Student: The target is 2-amino-4-hydroxy-6-hydroxymethyldihydropteridine pyrophosphokinase from Hyphomicrobiales.

Target sequence: MSAVEIAFSLGSNLGDKAETLRRAVAVLEAAGIARDLVCSPFYATPPWGPVAQDSFVNACAVGVTALDAFAVLRRIKAAEVALGRVEGVRWGPRAIDIDILYRGEDAILSPDLTLPHRHMLERAFVLVPLAHLRPGKVIRGVTVSDAAARADASGVERLPG

Starting minibinder: MRLTPAERLERRRELARKAADRMFDRLAKALSGEDPERVERLEAQEAARILFRYGLIDEDPFR

In silico complex, binder last:
């Protein structure tokens, strides 16, 4: 059984946002989702989505997994609930959002999961932190660093530490 | 030999990982063919219990 590289986007807009991201990285390992995770710097980013929200703290994490993509997705859903995701409010505030960006060279298009992530090449709050970890990774024919350079990073600011 | 706080945390993460792997494997076998939403809810409940037991989250949201 070979492990493959896997990358995640992490975001929080409630409570102690940075602590929530640090805890999410620990939970990803403890729930058996991934190992040897390296986390990017944290970034303060503007709110997004249809509901008014506070600013986000975003980061990416890269590690390895021996799980298939759907097994990873199932465990992520469990981890988000354990970390305090609020049920029942569509598009509402959440303690943590965890998205899979890519897993190895998987190309998946399904109702429940698209890999590489459907919107990652359009999101500076993903591309900027991911470029610190994997600037040369090619996603749909574009390197992460090139996509990050072209993205509108207005309001994306690296946090200390 | 005394463990540092970081080493104690790493040990708890490893124990939690092993417990989580066993739990997910057990539920996949026992709930094969069940309603996916019911399976997802049960997996979340058990994952939260494990993470709380090993100190990875401060409260079990399902208790």
């Amino acid at each position: 059984m070979s492990a493959v590289e896997i990358a995640f986007s992490l975001g929080s807009n409630l409570g102690d946002k940075a602590e929530t991201l640090r805890r999410a990285v620990a939970v990803l390992e403890a729930a058996g989702i991934a190992r040897d995770l390296v986390c990017s710097p944290f970034y303060a980013t503007p709110p997004w989505g249809p509901v008014a929200q506070d600013s986000f703290v975003n980061a990416c994490a890269v590690g390895v997994t021996a799980l298939d993509a759907f097994a990873v997705l199932r465990r992520i859903k469990a981890a988000e609930v354990a970390l305090g995701r609020v049920e029942g409010v569509r598009w509402g505030p959440r303690a943590i959002d965890i998205d899979i960006l890519y897993r190895g060279e998987d190309a998946i298009l399904s109702p429940d999961l698209t890999l590489p992530h459907r919107h990652m090449l359009e999101r500076a709050f993903v591309l900027v932190p991911l470029a610190h970890l994997r600037p040369g990774k090619v996603i749909r024919g574009v390197t992460v660093s090139d996509a990050a350079a072209r993205a509108d990073a207005s309001g994306v600011e690296r946090l200390p530490g | 030999m005394r463990l540092t706080p970081a080493e104690r945390l790493e040990r708890r993460r490893e124990l939690a990982r092993k417990a989580a792997d066993r739990m997910f494997d057990r539920l996949a076998k026992a709930l094969s063919g069940e309603d996916p939403e019911r399976v997802e809810r049960l997996e979340a409940q058990e994952a939260a219990r494990i993470l709380f037991r090993y100190g990875l989250i401060d409260e079990d949201p399902f208790r």

Tutor: Every complex here is a model, so the binding outcomes are predictions, not measurements.

Student: What does L56Q do in the binder?

Tutor: Predicted binding is greatly improved, making this the best design so far. Leu56, in a loop, rests against target Ala30. Glutamine keeps that contact and adds a backbone-mediated hydrogen bond with target Arg23, which may help secure the loop. Binder Arg13 also gains contact with Ala30.

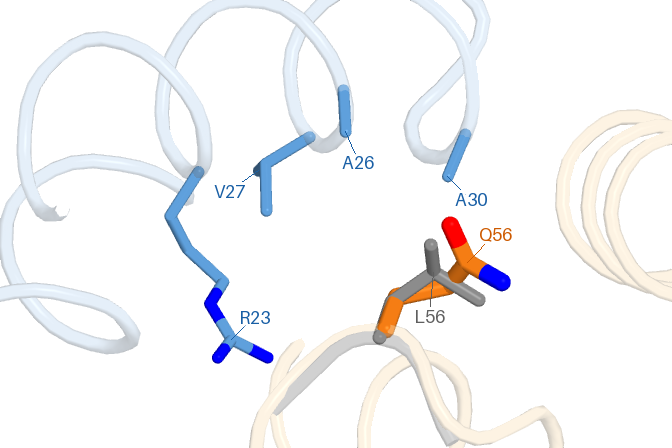
L56Q beside target Arg23, Ala26, Val27 and Ala30, with the old side chain gray, the new one orange and target residues blue. These views use one predicted model apiece and draw its polar contacts as dashes; the description keeps to bonds found in a majority of the models.

Student: What about R13K+D21E in the first helix?

Tutor: Predicted affinity decreases, so neither is kept. Arg13 lies against target Glu29 and Ala30; lysine keeps Ala30 and forms a salt bridge with Glu29. Glu21 preserves Asp21's salt bridge to target Arg75. These contacts don't explain the decline, and neither substitution can be singled out.

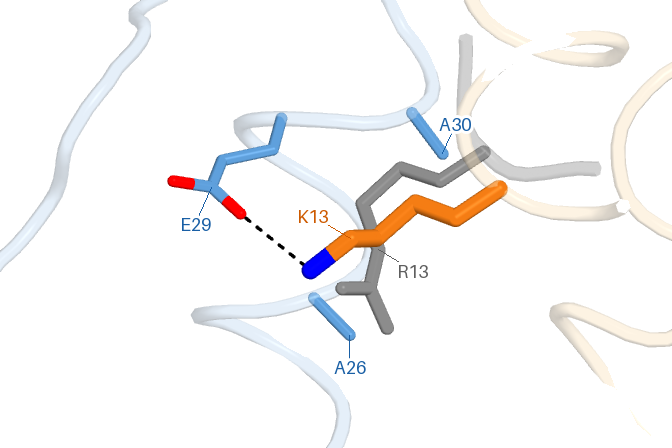
R13K with target Ala26, Glu29 and Ala30.

Student: And P61D, near the binder's C-terminus?

Tutor: It is predicted to diminish binding sharply. Pro61 sits against target Arg85, whereas the aspartate variant cannot be placed reliably. Aspartate might seem a good partner for arginine, but proline's ring probably supplies shape and rigidity that this loop needs.

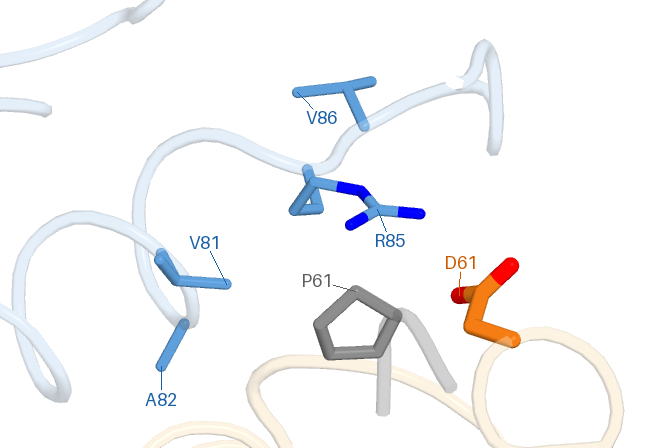
P61D overlaid on the earlier design's pose, with target Val81, Ala82, Arg85 and Val86.

Student: How does its neighbor respond to F62M?

Tutor: The modelled interaction gets much weaker. Phe62 covers target Val81, and with methionine the binder's position becomes uncertain. Both are hydrophobic, so the broad, rigid ring may be what counts.

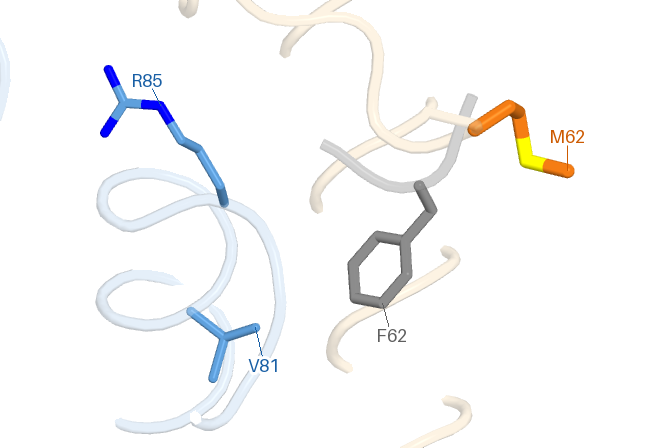
F62M with target Val81 and Arg85.

Student: What happens with R17H+F24Q in the first helix?

Tutor: The pair is expected to reduce affinity greatly. Arg17 makes a backbone-to-backbone hydrogen bond with target Ala30 and touches target Gly32, while Phe24 leans on target Arg75. The variant has no dependable binding arrangement, and either substitution could be responsible.

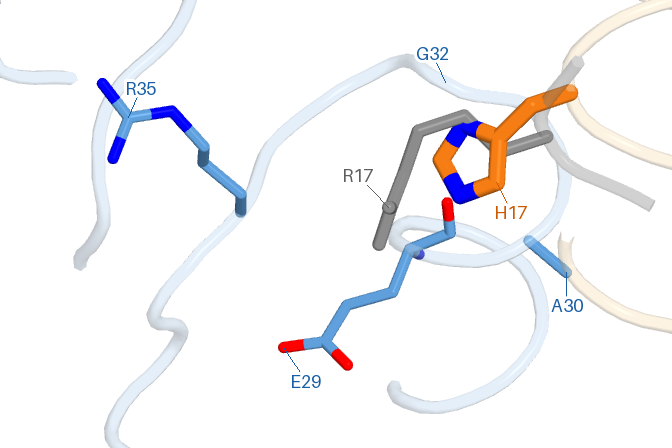
R17H with target Glu29, Ala30, Gly32 and Arg35.

Student: How about R13K+A20M?

Tutor: Predicted affinity increases, and this becomes the best design so far. Lys13 keeps arginine's contacts with target Glu29 and Ala30 and adds a salt bridge to Glu29. Met20 meets target Ala31, as alanine does, but offers more nonpolar surface. Binder Ile57 also gains contact with target Ala82. R13K appears in the earlier, weaker pair too, so it is tempting to credit methionine, but neither substitution is tested alone.

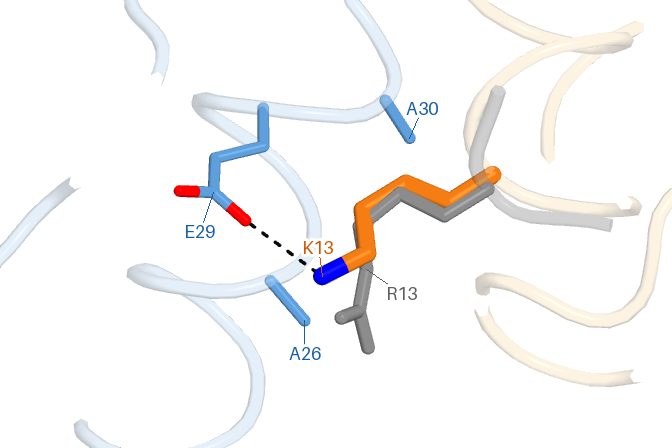
R13K with target Ala26, Glu29 and Ala30.

Student: What if that methionine changes, with M20E?

Tutor: Predicted binding is severely reduced. Met20's contact with target Ala31 gives way to a complex that cannot be modelled with confidence. Alanine and methionine both fit here, which suggests that this nonpolar spot resists burying a charge.

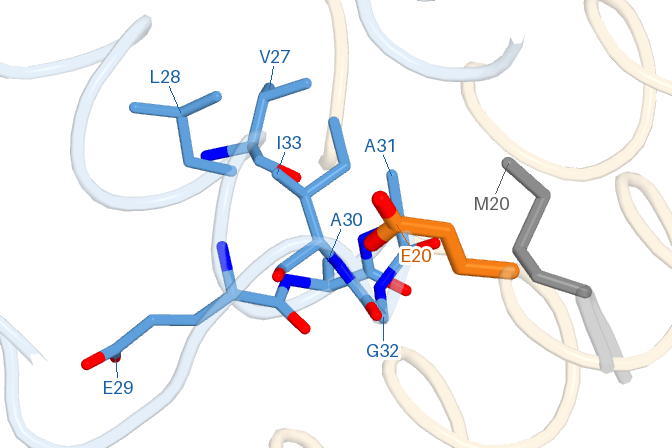
M20E overlaid on the earlier design's pose, with target residues Val27 through Ile33.

Student: And K13F+I57K?

Tutor: Predicted affinity drops steeply. Phe13 touches target Ala26 in place of Glu29 and Ala30, giving up the salt bridge, and Lys57 lacks isoleucine's hold on target Ala82. The binder shifts, and its Gln56, Asp58 and Phe62 lose target Ala30, Arg23 and Val81, respectively. Both substitutions remove plausible anchors, so the blame cannot be divided.

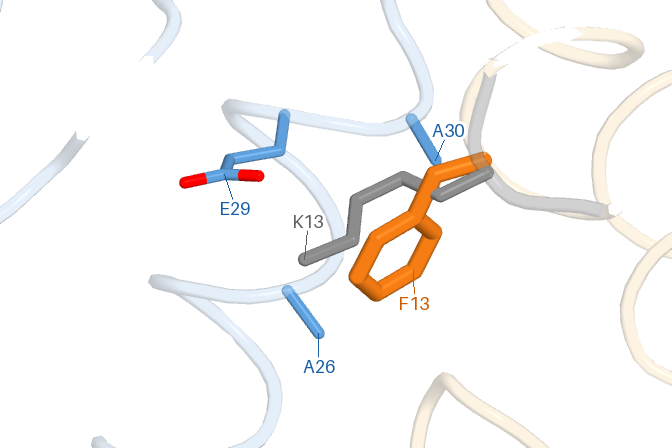
K13F with target Ala26, Glu29 and Ala30.

Student: What does Q56F do in the loop?

Tutor: It is expected to enhance affinity and is carried forward in the best design so far. In this background Gln56 simply touches target Ala30, whereas phenylalanine spans both Ala26 and Ala30. Small alanines leave a fairly flat, nonpolar face on the target helix, which likely suits a ring.

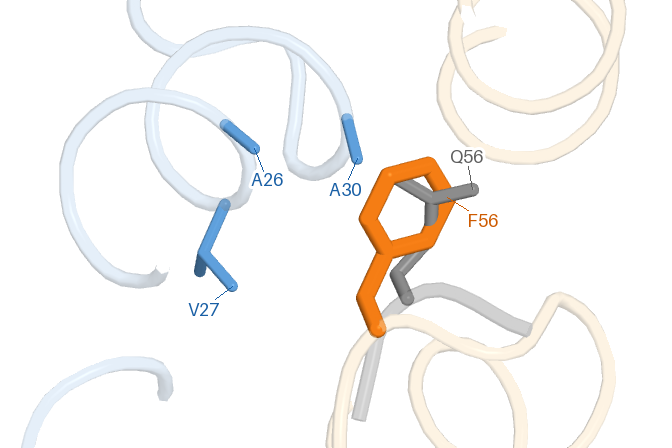
Q56F with target Ala26, Val27 and Ala30.

Student: And F56D at the same position?

Tutor: The modelled interaction gets far weaker. Aspartate keeps target Ala30 but not Ala26. Binder Glu40 gains contact with target Lys77, but binder Lys13, Ile57 and Phe62 lose their packing against target Glu29, Ala82 and Val81. Since neutral glutamine works here, the likely problem is a short, charged side chain on a nonpolar patch.

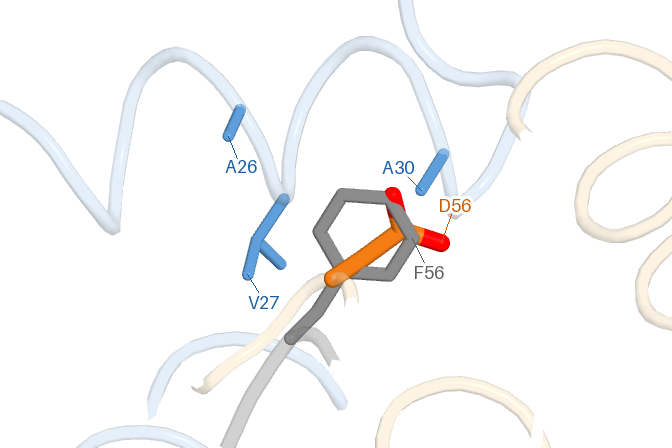
F56D with target Ala26, Val27 and Ala30.

Student: How does K13N fare?

Tutor: Predicted binding is reduced. Lys13 now lies along target Ala26 and Glu29, pairing with the latter's charge, while asparagine only grazes those residues and Ala30. It probably lacks both the reach and the charge. Binder Glu10 is no longer near the like-charged Glu29, but that relief apparently doesn't compensate.

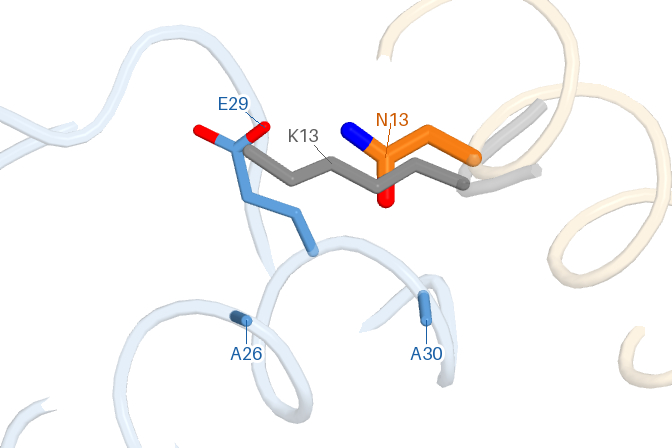
K13N with target Ala26, Glu29 and Ala30.

Student: What about A16I, one helical turn along?

Tutor: It is predicted to diminish binding greatly. Isoleucine touches target Ala30 just as alanine does, but binder Lys13 loses its packing against target Glu29, and binder Glu10 moves away from it too. The branched side chain may wedge the helices apart.

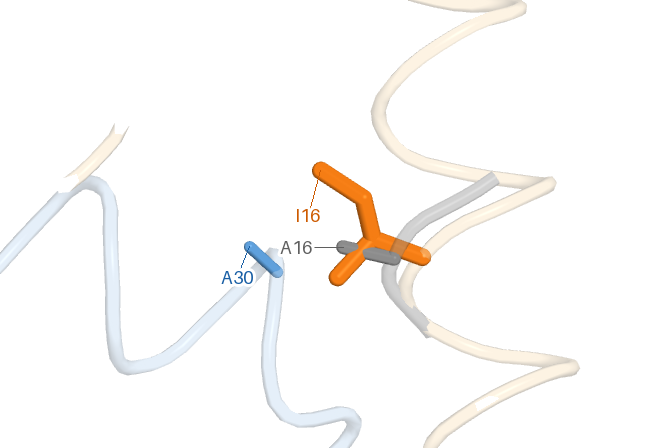
A16I with target Ala30.

Student: And F24Y?

Tutor: Predicted binding is essentially unchanged, so Phe24 stays. Either ring rests against target Arg75, and tyrosine's hydroxyl seems to add little.

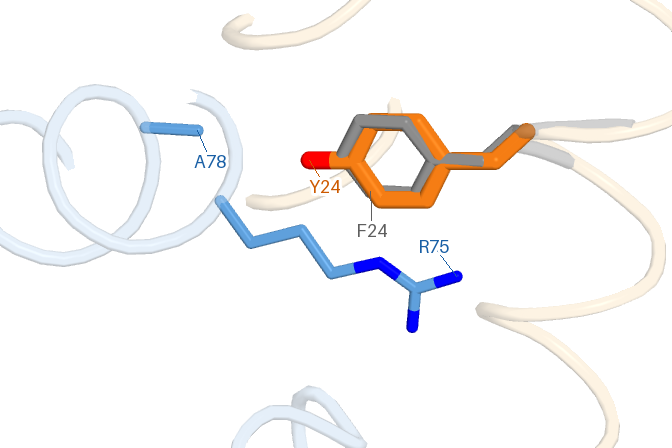
F24Y with target Arg75 and Ala78.

Student: What does E43A do in the second helix?

Tutor: Predicted affinity holds about level, and Glu43 is retained. Alanine gives up the salt bridge to target Arg74 and just brushes target Ala78. That bridge may be worth little because water competes well for charged groups.

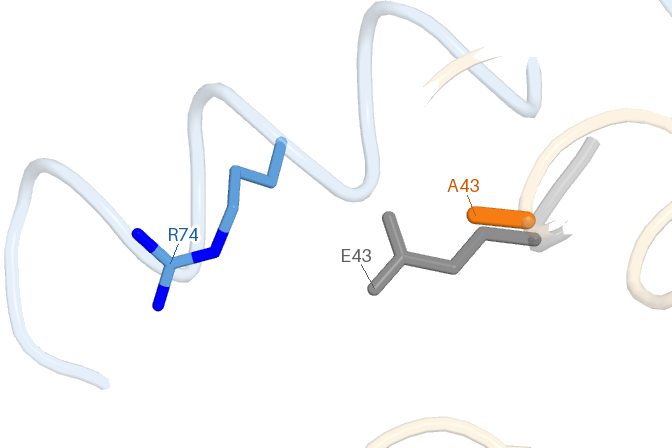
E43A with target Arg74.

Student: How about R17F?

Tutor: The modelled interaction gets weaker. Phenylalanine keeps the backbone hydrogen bond to target Ala30 and the contact with target Gly32, and even removes a positive charge near target Arg35. The contacts therefore leave this result unexplained.

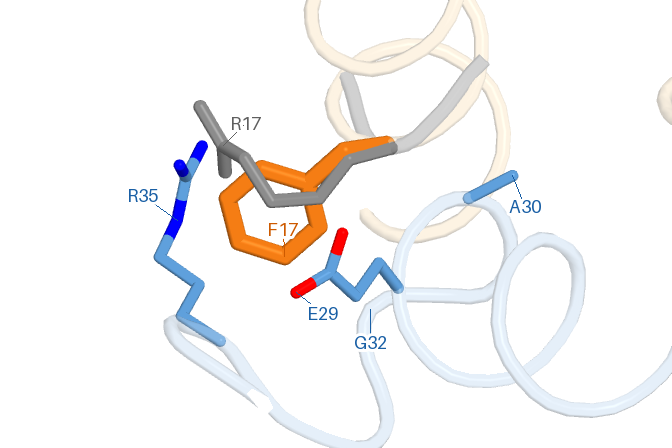
R17F with target Glu29, Ala30, Gly32 and Arg35.

Student: And A44S+F56A?

Tutor: Together they are expected to reduce affinity. In the second helix, Ser44 touches target Val81 where alanine touches Ala78. Ala56 only skims target Arg23, Val27 and Ala30, in place of the ring's coverage of Ala26 and Ala30. Binder Leu51 gains target Ala31, but binder Lys13 and Ile57 lose packing against target Glu29 and Ala82. Losing the ring is a plausible cause, though serine may contribute.

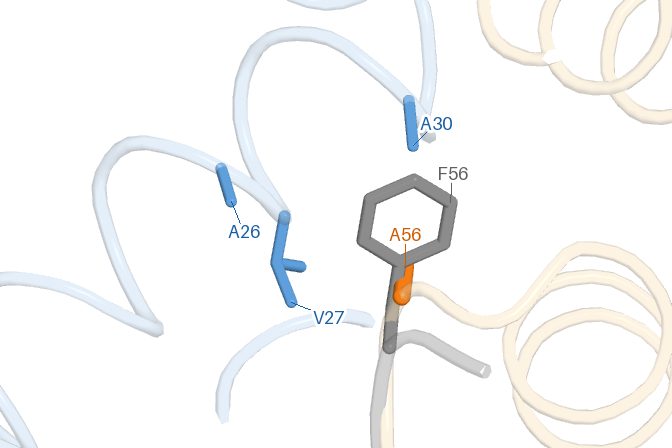
F56A with target Ala26, Val27 and Ala30.

Student: What happens with K13H?

Tutor: Predicted affinity decreases. Histidine keeps target Ala26 but loses target Glu29, salt bridge included. Binder Glu10 also moves away from Glu29, and binder Phe56 comes off Ala26. Shorter and mostly neutral, histidine seems a poor stand-in for lysine.

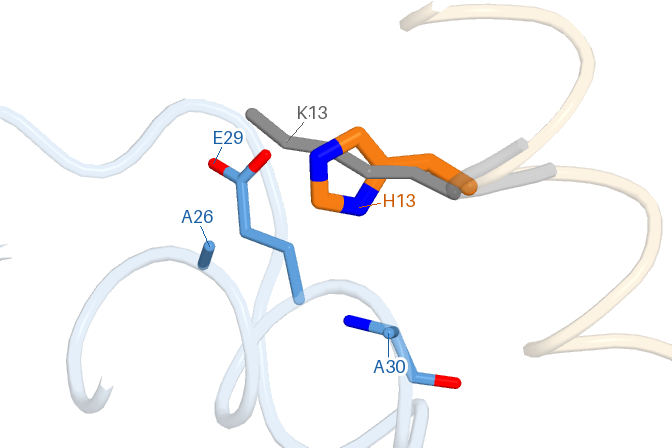
K13H with target Ala26, Glu29 and Ala30.

Student: And E14D in the first helix?

Tutor: The modelled interaction is about as strong as before, and Glu14 stays. Neither side chain engages the target consistently, so shortening it probably matters little.

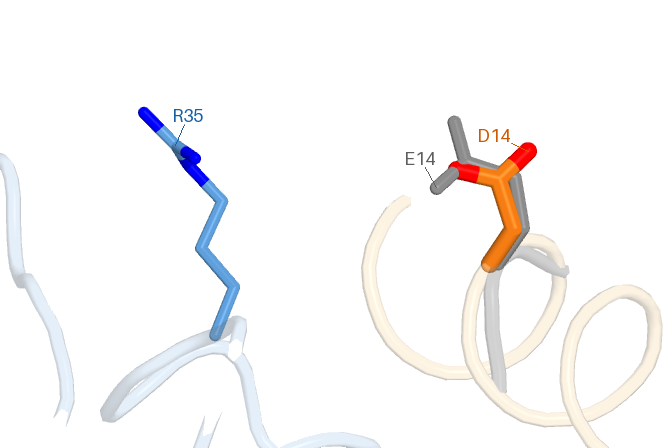
E14D with target Arg35.

Student: Which design is best overall?

Tutor: The one carrying R13K+A20M+L56F. Its predicted binding is far better than the starting design's, and its interface is modelled with confidence.

Final sequence: MRLTPAERLERRKELARKAMDRMFDRLAKALSGEDPERVERLEAQEAARILFRYGFIDEDPFR

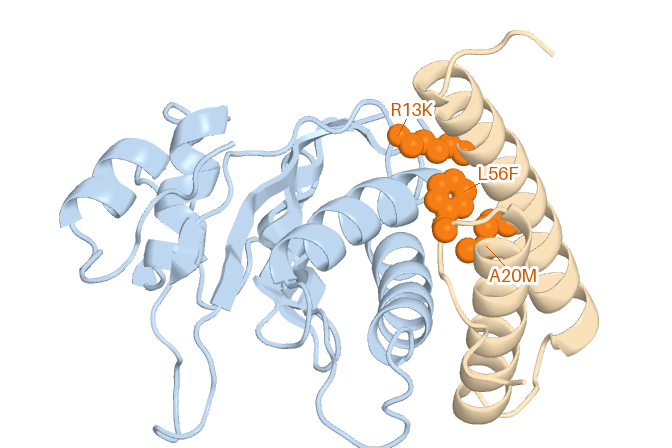
The final complex, with the target pale blue, the binder pale orange and side chains that differ from the start as orange spheres.

Student: So what does this target want from a binder?

Tutor: The predictions favor close nonpolar coverage of the target helix bearing Ala26, Val27, Ala30 and Ala31. On the binder, that means a ring at Phe56, a small residue at Ala16 and a nonpolar one at Met20. Leu51 also contacts this face, though it is never varied. Lys13 supplies a long, positive partner for target Glu29, and Arg17 is preferred over phenylalanine beside target Gly32.

Around target Val81, Ala82 and Arg85, the models favor keeping binder Pro61 and Phe62, and probably Ile57. Binder position 24 accepts either phenylalanine or tyrosine against target Arg75. Binder Asp21 and Asp58 form salt bridges with target Arg75 and Arg23, although their individual value is untested, while Glu43's bridge appears dispensable.

The predictions argue against acidic residues at binder positions 20, 56 and 61, branched bulk at 16, shorter neutral residues at 13, and trading the ring at 62 for methionine.